Scientist: The target is an HTH arsR-type domain-containing protein from Bacteroidota, possibly just one domain of it: MSEEKILLNESQADKLERIAYILKTIAHPVRLGIIHLLEQHARLSVTEICENLGTEQSLTSHHLQNMRLKGLLSVKRDGRSMLYSLKERDVSLIIECLENCNCNM

The starting design is an 83-residue minibinder: SSKRELLEEMSEEWSKKLDEATKAALKEYKKNKDKSNGEEALNDALKELLKTFAAQYKRSWRFFRALVADDDDDEEEEEEEEE

What does the site look like?

Colleague: The structures are computed rather than measured, so every effect on binding is a prediction. Two binder helices lie along a largely helical, hydrophobic surface that includes the target's L16, I19, A20, L23, I26, A27, P29 and L32. The binder's second helix covers much of it with leucines and aromatic rings. The first adds further packing and makes polar contacts with the target's K24, H28 and E56.

Scientist: What does Y57A, in the binder's second helix, do?

Colleague: It is expected to help, and this mutant becomes the current lead. The tyrosine rests against the target's L32 and L98 and hydrogen-bonds to its H36 and E99, whereas alanine only grazes L32. Elsewhere, the binder's W14 gains contact with the target's H28. Those losses don't explain an improvement, but the bulky ring may cost more to accommodate than its contacts repay.

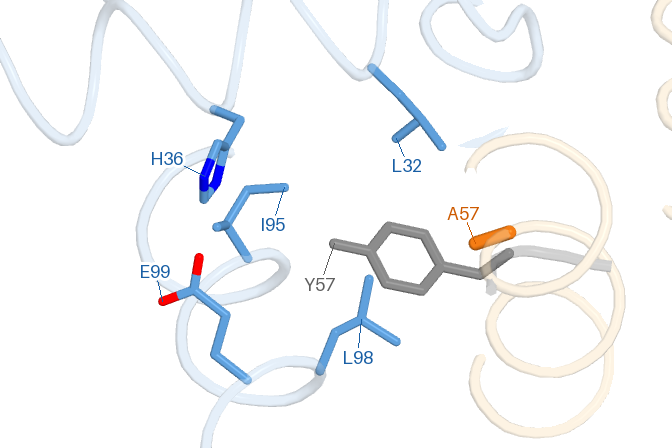
Y57A is shown with the old side chain in gray, the new one in orange, and target residues L32, H36, L98 and E99 in blue. In every panel, a dashed line is a polar contact in that particular model; the text follows the consensus of the predictions, so the two can differ.

Scientist: And V68S, farther along that helix?

Colleague: That is expected to hurt badly. Valine sits against the target's G54, in a loop, while serine makes no lasting contact. Glycine leaves its backbone exposed, and a small polar side chain probably cannot cover that surface as valine does.

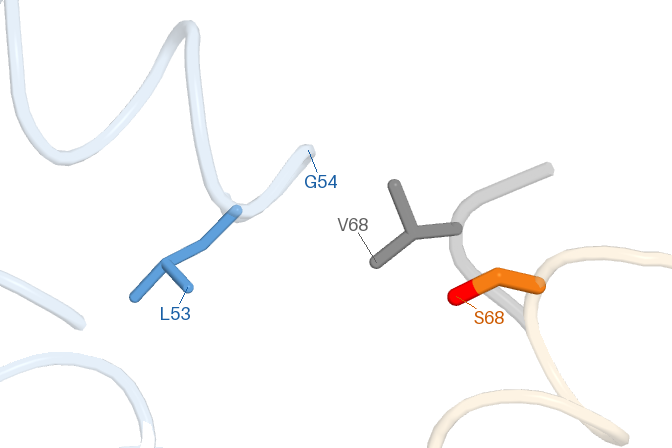
V68S is shown beside the target's L53 and G54.

Scientist: How does A57L fare?

Colleague: This edit is expected to hurt a great deal, so alanine stays. Alanine just brushes the target's L32, but the leucine mutant cannot be placed reliably on the target, leaving no new contacts to interpret. Since alanine outperforms both tyrosine and leucine, the position seems to favor a small side chain.

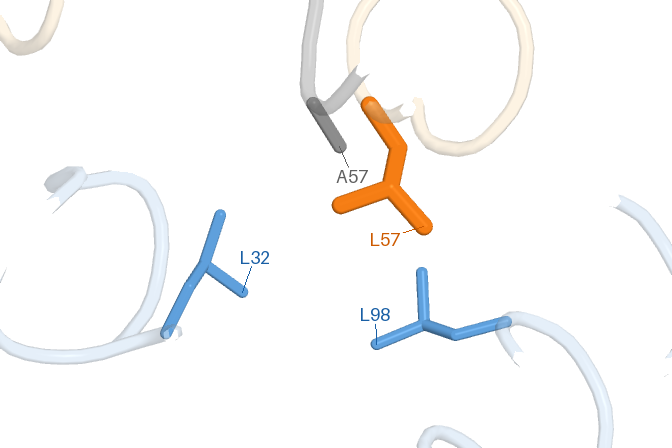
A57L is shown with the target's L32 and L98.

Scientist: What about E8R, in the first helix?

Colleague: It is expected to hurt. Glutamate hydrogen-bonds to the target's H28, and arginine finds no steady partner. The binder's Y29 also loses a hydrogen bond to the target's Q12. A carboxylate can accept a hydrogen bond from histidine, whereas arginine's side chain is a donor, which may account for the difference.

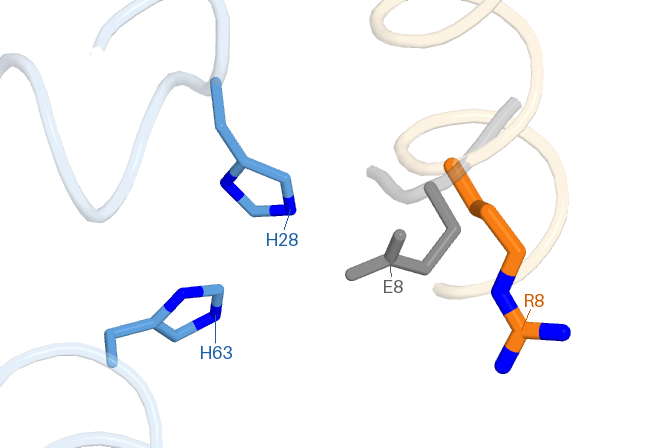
E8R appears with the target's H28 and H63.

Scientist: What happens with V68A?

Colleague: Alanine there is expected to hurt severely. Valine's contact with the target's G54 gives way to a faint touch on the neighboring L53. Alanine is nonpolar, so serine's polarity is unlikely to be the whole problem. Both are probably too small to fill the space.

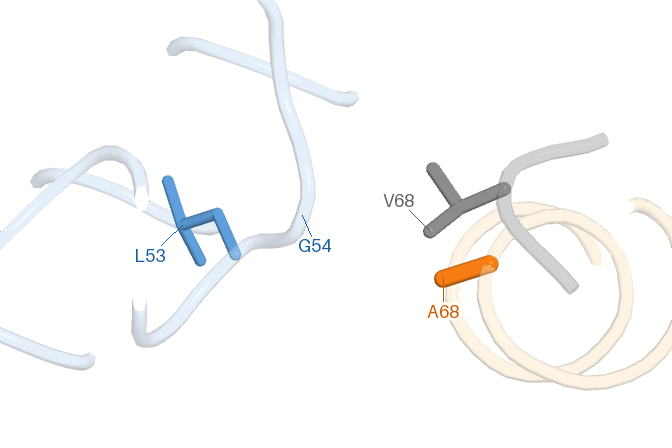
V68A is drawn next to the target's L53 and G54.

Scientist: And E8K?

Colleague: This mutant is expected to hurt binding. Like arginine, lysine gives up the hydrogen bond to the target's H28 and forms nothing lasting in its place. The two results suggest that this histidine suits an acceptor or a negative charge better than a positive side chain.

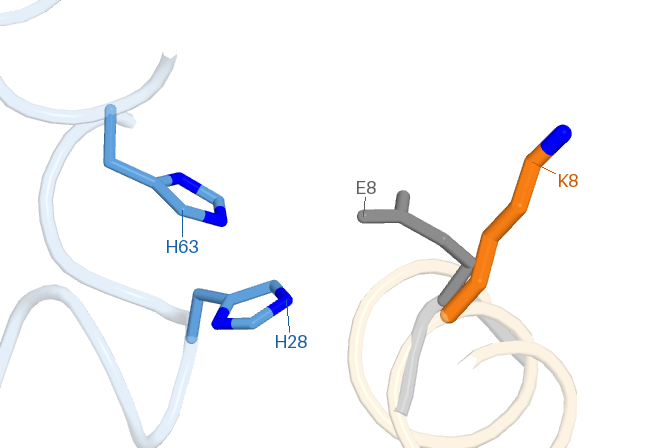
E8K is shown near the target's H28 and H63.

Scientist: How does V68T compare with the current lead?

Colleague: It is expected to hurt, though less than serine or alanine, and valine stays. Threonine trades the packing against the target's G54 for a hydrogen bond to the backbone of its L53. Threonine has valine's branched shape with a hydroxyl replacing one methyl. The shape may preserve part of the fit, but the new bond apparently does not repay the lost nonpolar contact.

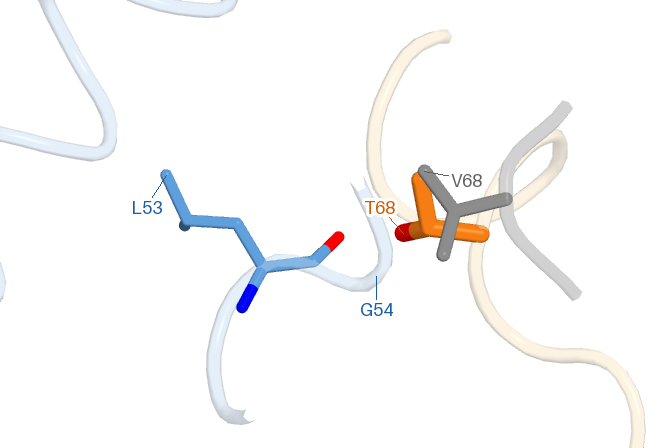
V68T appears beside the target's L53 and G54.

Scientist: What does L50K do in the second helix?

Colleague: It is expected to make little difference, so leucine is kept. Leucine lies against the target's L23, I94 and C97, while lysine instead lies along the target's E96 and forms a salt bridge with it. The binder's D19, L26 and F53 also lose packing against the target's K24, E17 and L98, respectively. The new charge pair may roughly offset the lost packing.

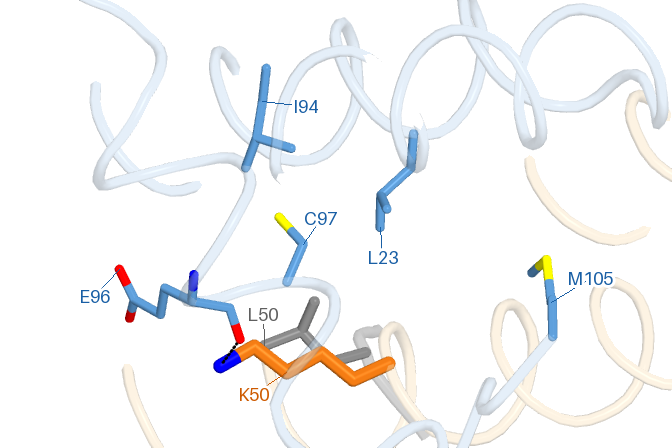
L50K is shown with the target's L23, I94, E96 and C97.

Scientist: And G38A, earlier in the same helix?

Colleague: No real change is expected, and the edit is not carried forward. Glycine skims the target's Q12, and alanine skims both Q12 and N9. Other contacts shift in both directions: the binder's A25 meets the target's L16, for example, while the binder's Y29 loses its hydrogen bond to the target's Q12. Alanine generally favors a helix more than glycine does, but no benefit shows at this peripheral position.

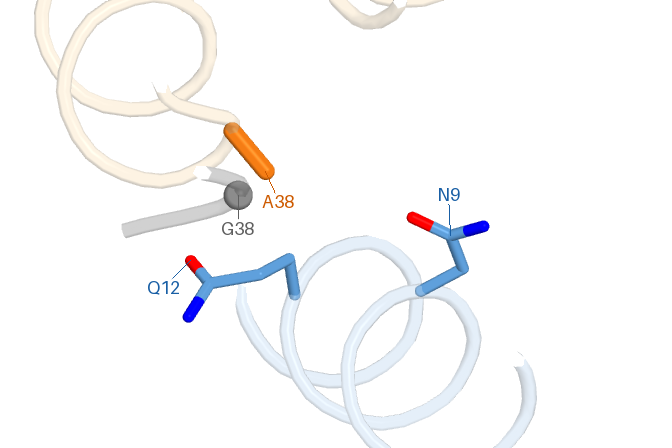
G38A is drawn with the target's N9 and Q12.

Scientist: What about L26R, in the first helix?

Colleague: That edit is expected to help, and it joins Y57A in the current lead. Leucine leans on the target's L16 and E17, whereas arginine forms a salt bridge with E17. A long, positive side chain plausibly suits this acidic edge of the hydrophobic surface better.

The surroundings change too. The binder's Y29 gains a hydrogen bond to the backbone of the target's N9, and the binder's L50 reaches the target's N100. Meanwhile, the binder's D19, T22 and F53 lose packing against the target's K24, A20 and L98, so the salt bridge may be only part of the explanation.

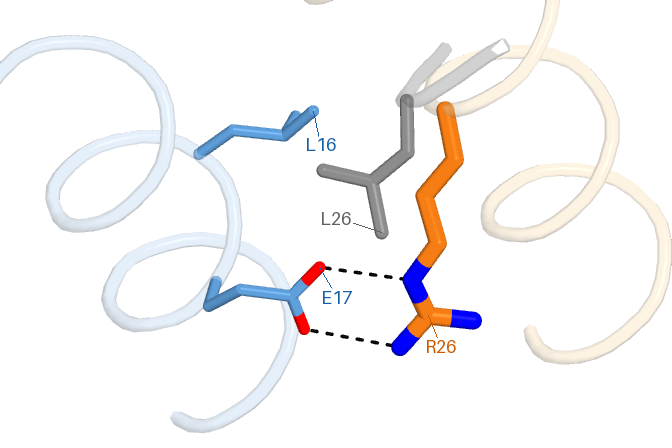
L26R is shown alongside the target's L16 and E17.

Scientist: How does W14F, also in the first helix, turn out?

Colleague: Phenylalanine is expected to help, so the current lead now carries Y57A, L26R and W14F. Tryptophan contacts the target's A27 and H28, and phenylalanine keeps only A27. The binder's M10 now meets the target's P29 and the binder's F64 meets the target's L53, although the binder's L49 loses the target's A20. The smaller ring may let neighboring side chains settle closer while still covering the alanine.

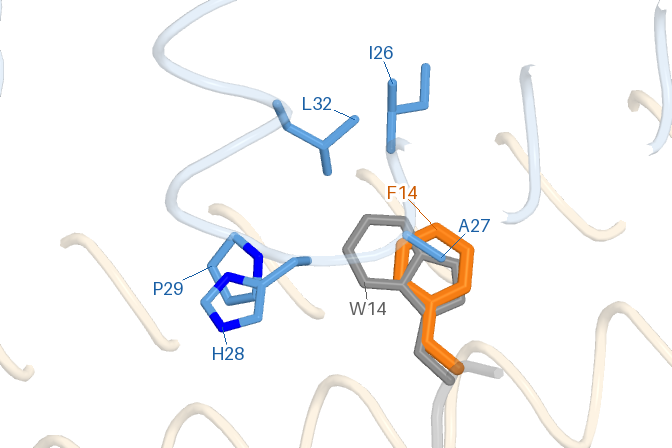
W14F appears with the target's I26, A27, H28, P29 and L32.

Scientist: What happens with S11G, about a turn away?

Colleague: Binding is expected to stay about the same, and serine remains. It hydrogen-bonds to the backbone of the target's A27 and rests against its H28, while glycine hardly reaches either. New contacts elsewhere may compensate: the binder's S15 hydrogen-bonds to the target's K24, and the binder's R4 and S60 touch the target's L59 and P29.

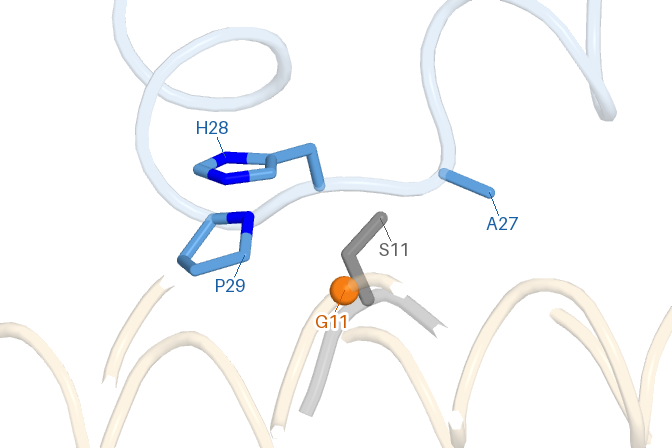
S11G is shown near the target's A27, H28 and P29.

Scientist: And R4E, near the start of that helix?

Colleague: It is expected to be roughly neutral, and the current lead keeps arginine. The salt bridge to the target's E56 is replaced by two negative charges close together, with the new glutamate also lying against the target's L59. That packing may offset the repulsion, or water may screen the charges. Either way, this salt bridge looks dispensable.

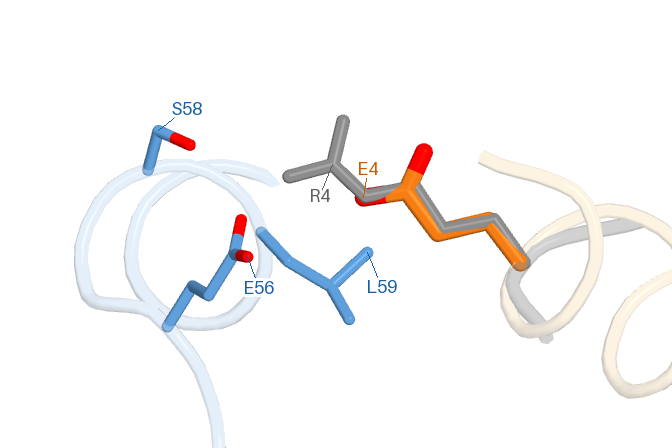
R4E is drawn with the target's E56, S58 and L59.

Scientist: What does Y29F do at the other end of the helix?

Colleague: It is expected neither to help nor to hurt, so tyrosine stays. Both rings cover the target's Q12, A13 and L16. Phenylalanine lacks only the hydroxyl, which suggests that the ring does the useful work here.

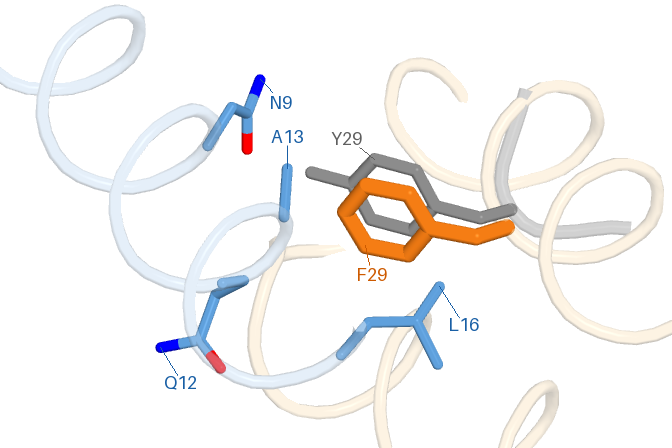
Y29F appears beside the target's N9, Q12, A13 and L16.

Scientist: How about K58R, in the second helix?

Colleague: Little effect is expected, and lysine is retained. It has no consistent target partner, and arginine only brushes the target's C103. The binder's M10 also loses contact with the target's P29. Exchanging one positive side chain for another at the margin probably changes too little to matter.

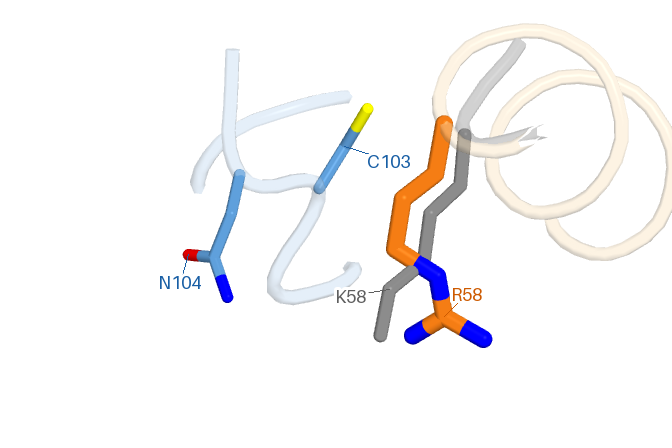
K58R is shown with the target's C103 and N104.

Scientist: And D74E, in the loop region after that helix?

Colleague: This mutant is expected to bind about as well as the current lead, and it is not adopted. Neither aspartate nor glutamate holds a contact with the target. The edit keeps the charge and adds one methylene, presumably too far from the interface to count.

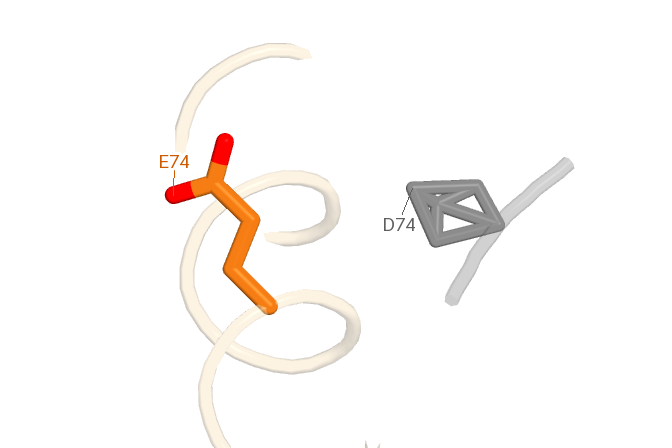
D74E is shown with the old binder laid onto the new pose and no target residue close enough to draw.

Scientist: What about D19N, in the first helix?

Colleague: It is expected to leave binding essentially unchanged, so aspartate stays. Its salt bridge with the target's K24 becomes a glancing contact from neutral asparagine, while the binder's R4 gains packing against the target's L59. The charge pair may be worth little overall, as is common when water competes for both partners.

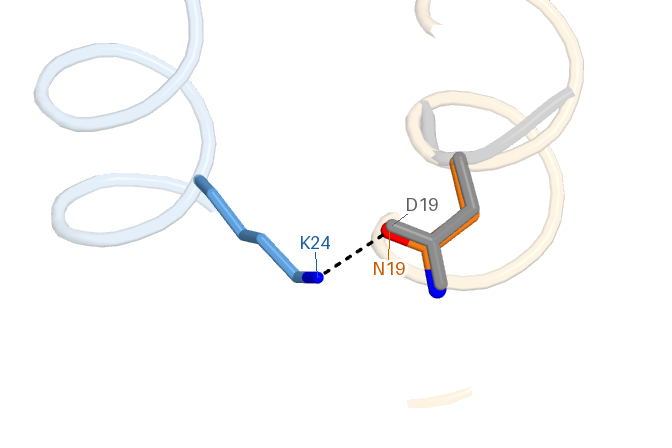
D19N is drawn beside the target's K24.

Scientist: Which design comes out best overall?

Colleague: The one carrying Y57A, L26R and W14F. Together these edits are expected to help greatly relative to the start, and the interface is predicted with confidence. Its sequence is: SSKRELLEEMSEEFSKKLDEATKAARKEYKKNKDKSNGEEALNDALKELLKTFAAQAKRSWRFFRALVADDDDDEEEEEEEEE

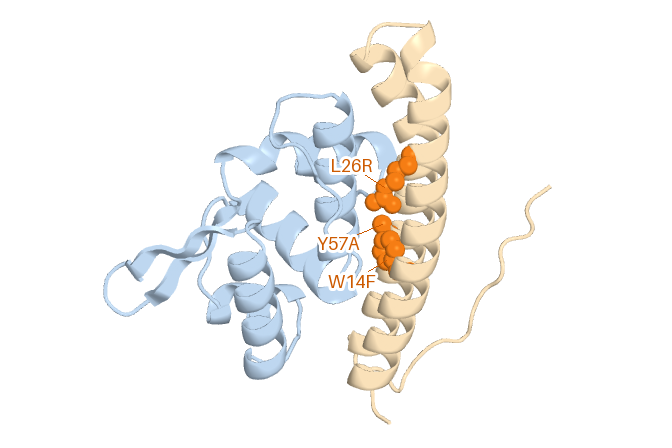
The whole final complex is shown with the target in pale blue, the binder in pale orange, and the side chains changed by W14F, L26R and Y57A as orange spheres.

Scientist: So what does this target want from a binder?

Colleague: The predictions favor a long hydrophobic face with well-matched side-chain sizes. The binder's L18, L42, L46, L49 and F53 cover the target's L16, I19, L23 and I26, while the binder's L7, M10 and F64 gather around the target's P29. The binder's L50, A54 and W61 extend that face to the target's C97, C101 and M105. Most of these positions are unedited, so their importance is inferred from contacts.

On the binder, the predictions prefer a small residue at 57, phenylalanine over tryptophan at 14, and branched, nonpolar valine at 68, with either tyrosine or phenylalanine at 29. Among polar positions, they favor glutamate at 8 for the target's H28 and arginine at 26 for the target's E17. The binder's polar contacts from 4, 11 and 19 can each be given up at little predicted cost. The choices to avoid are bulk at 57, a smaller or more polar residue at 68, and a positive side chain at 8.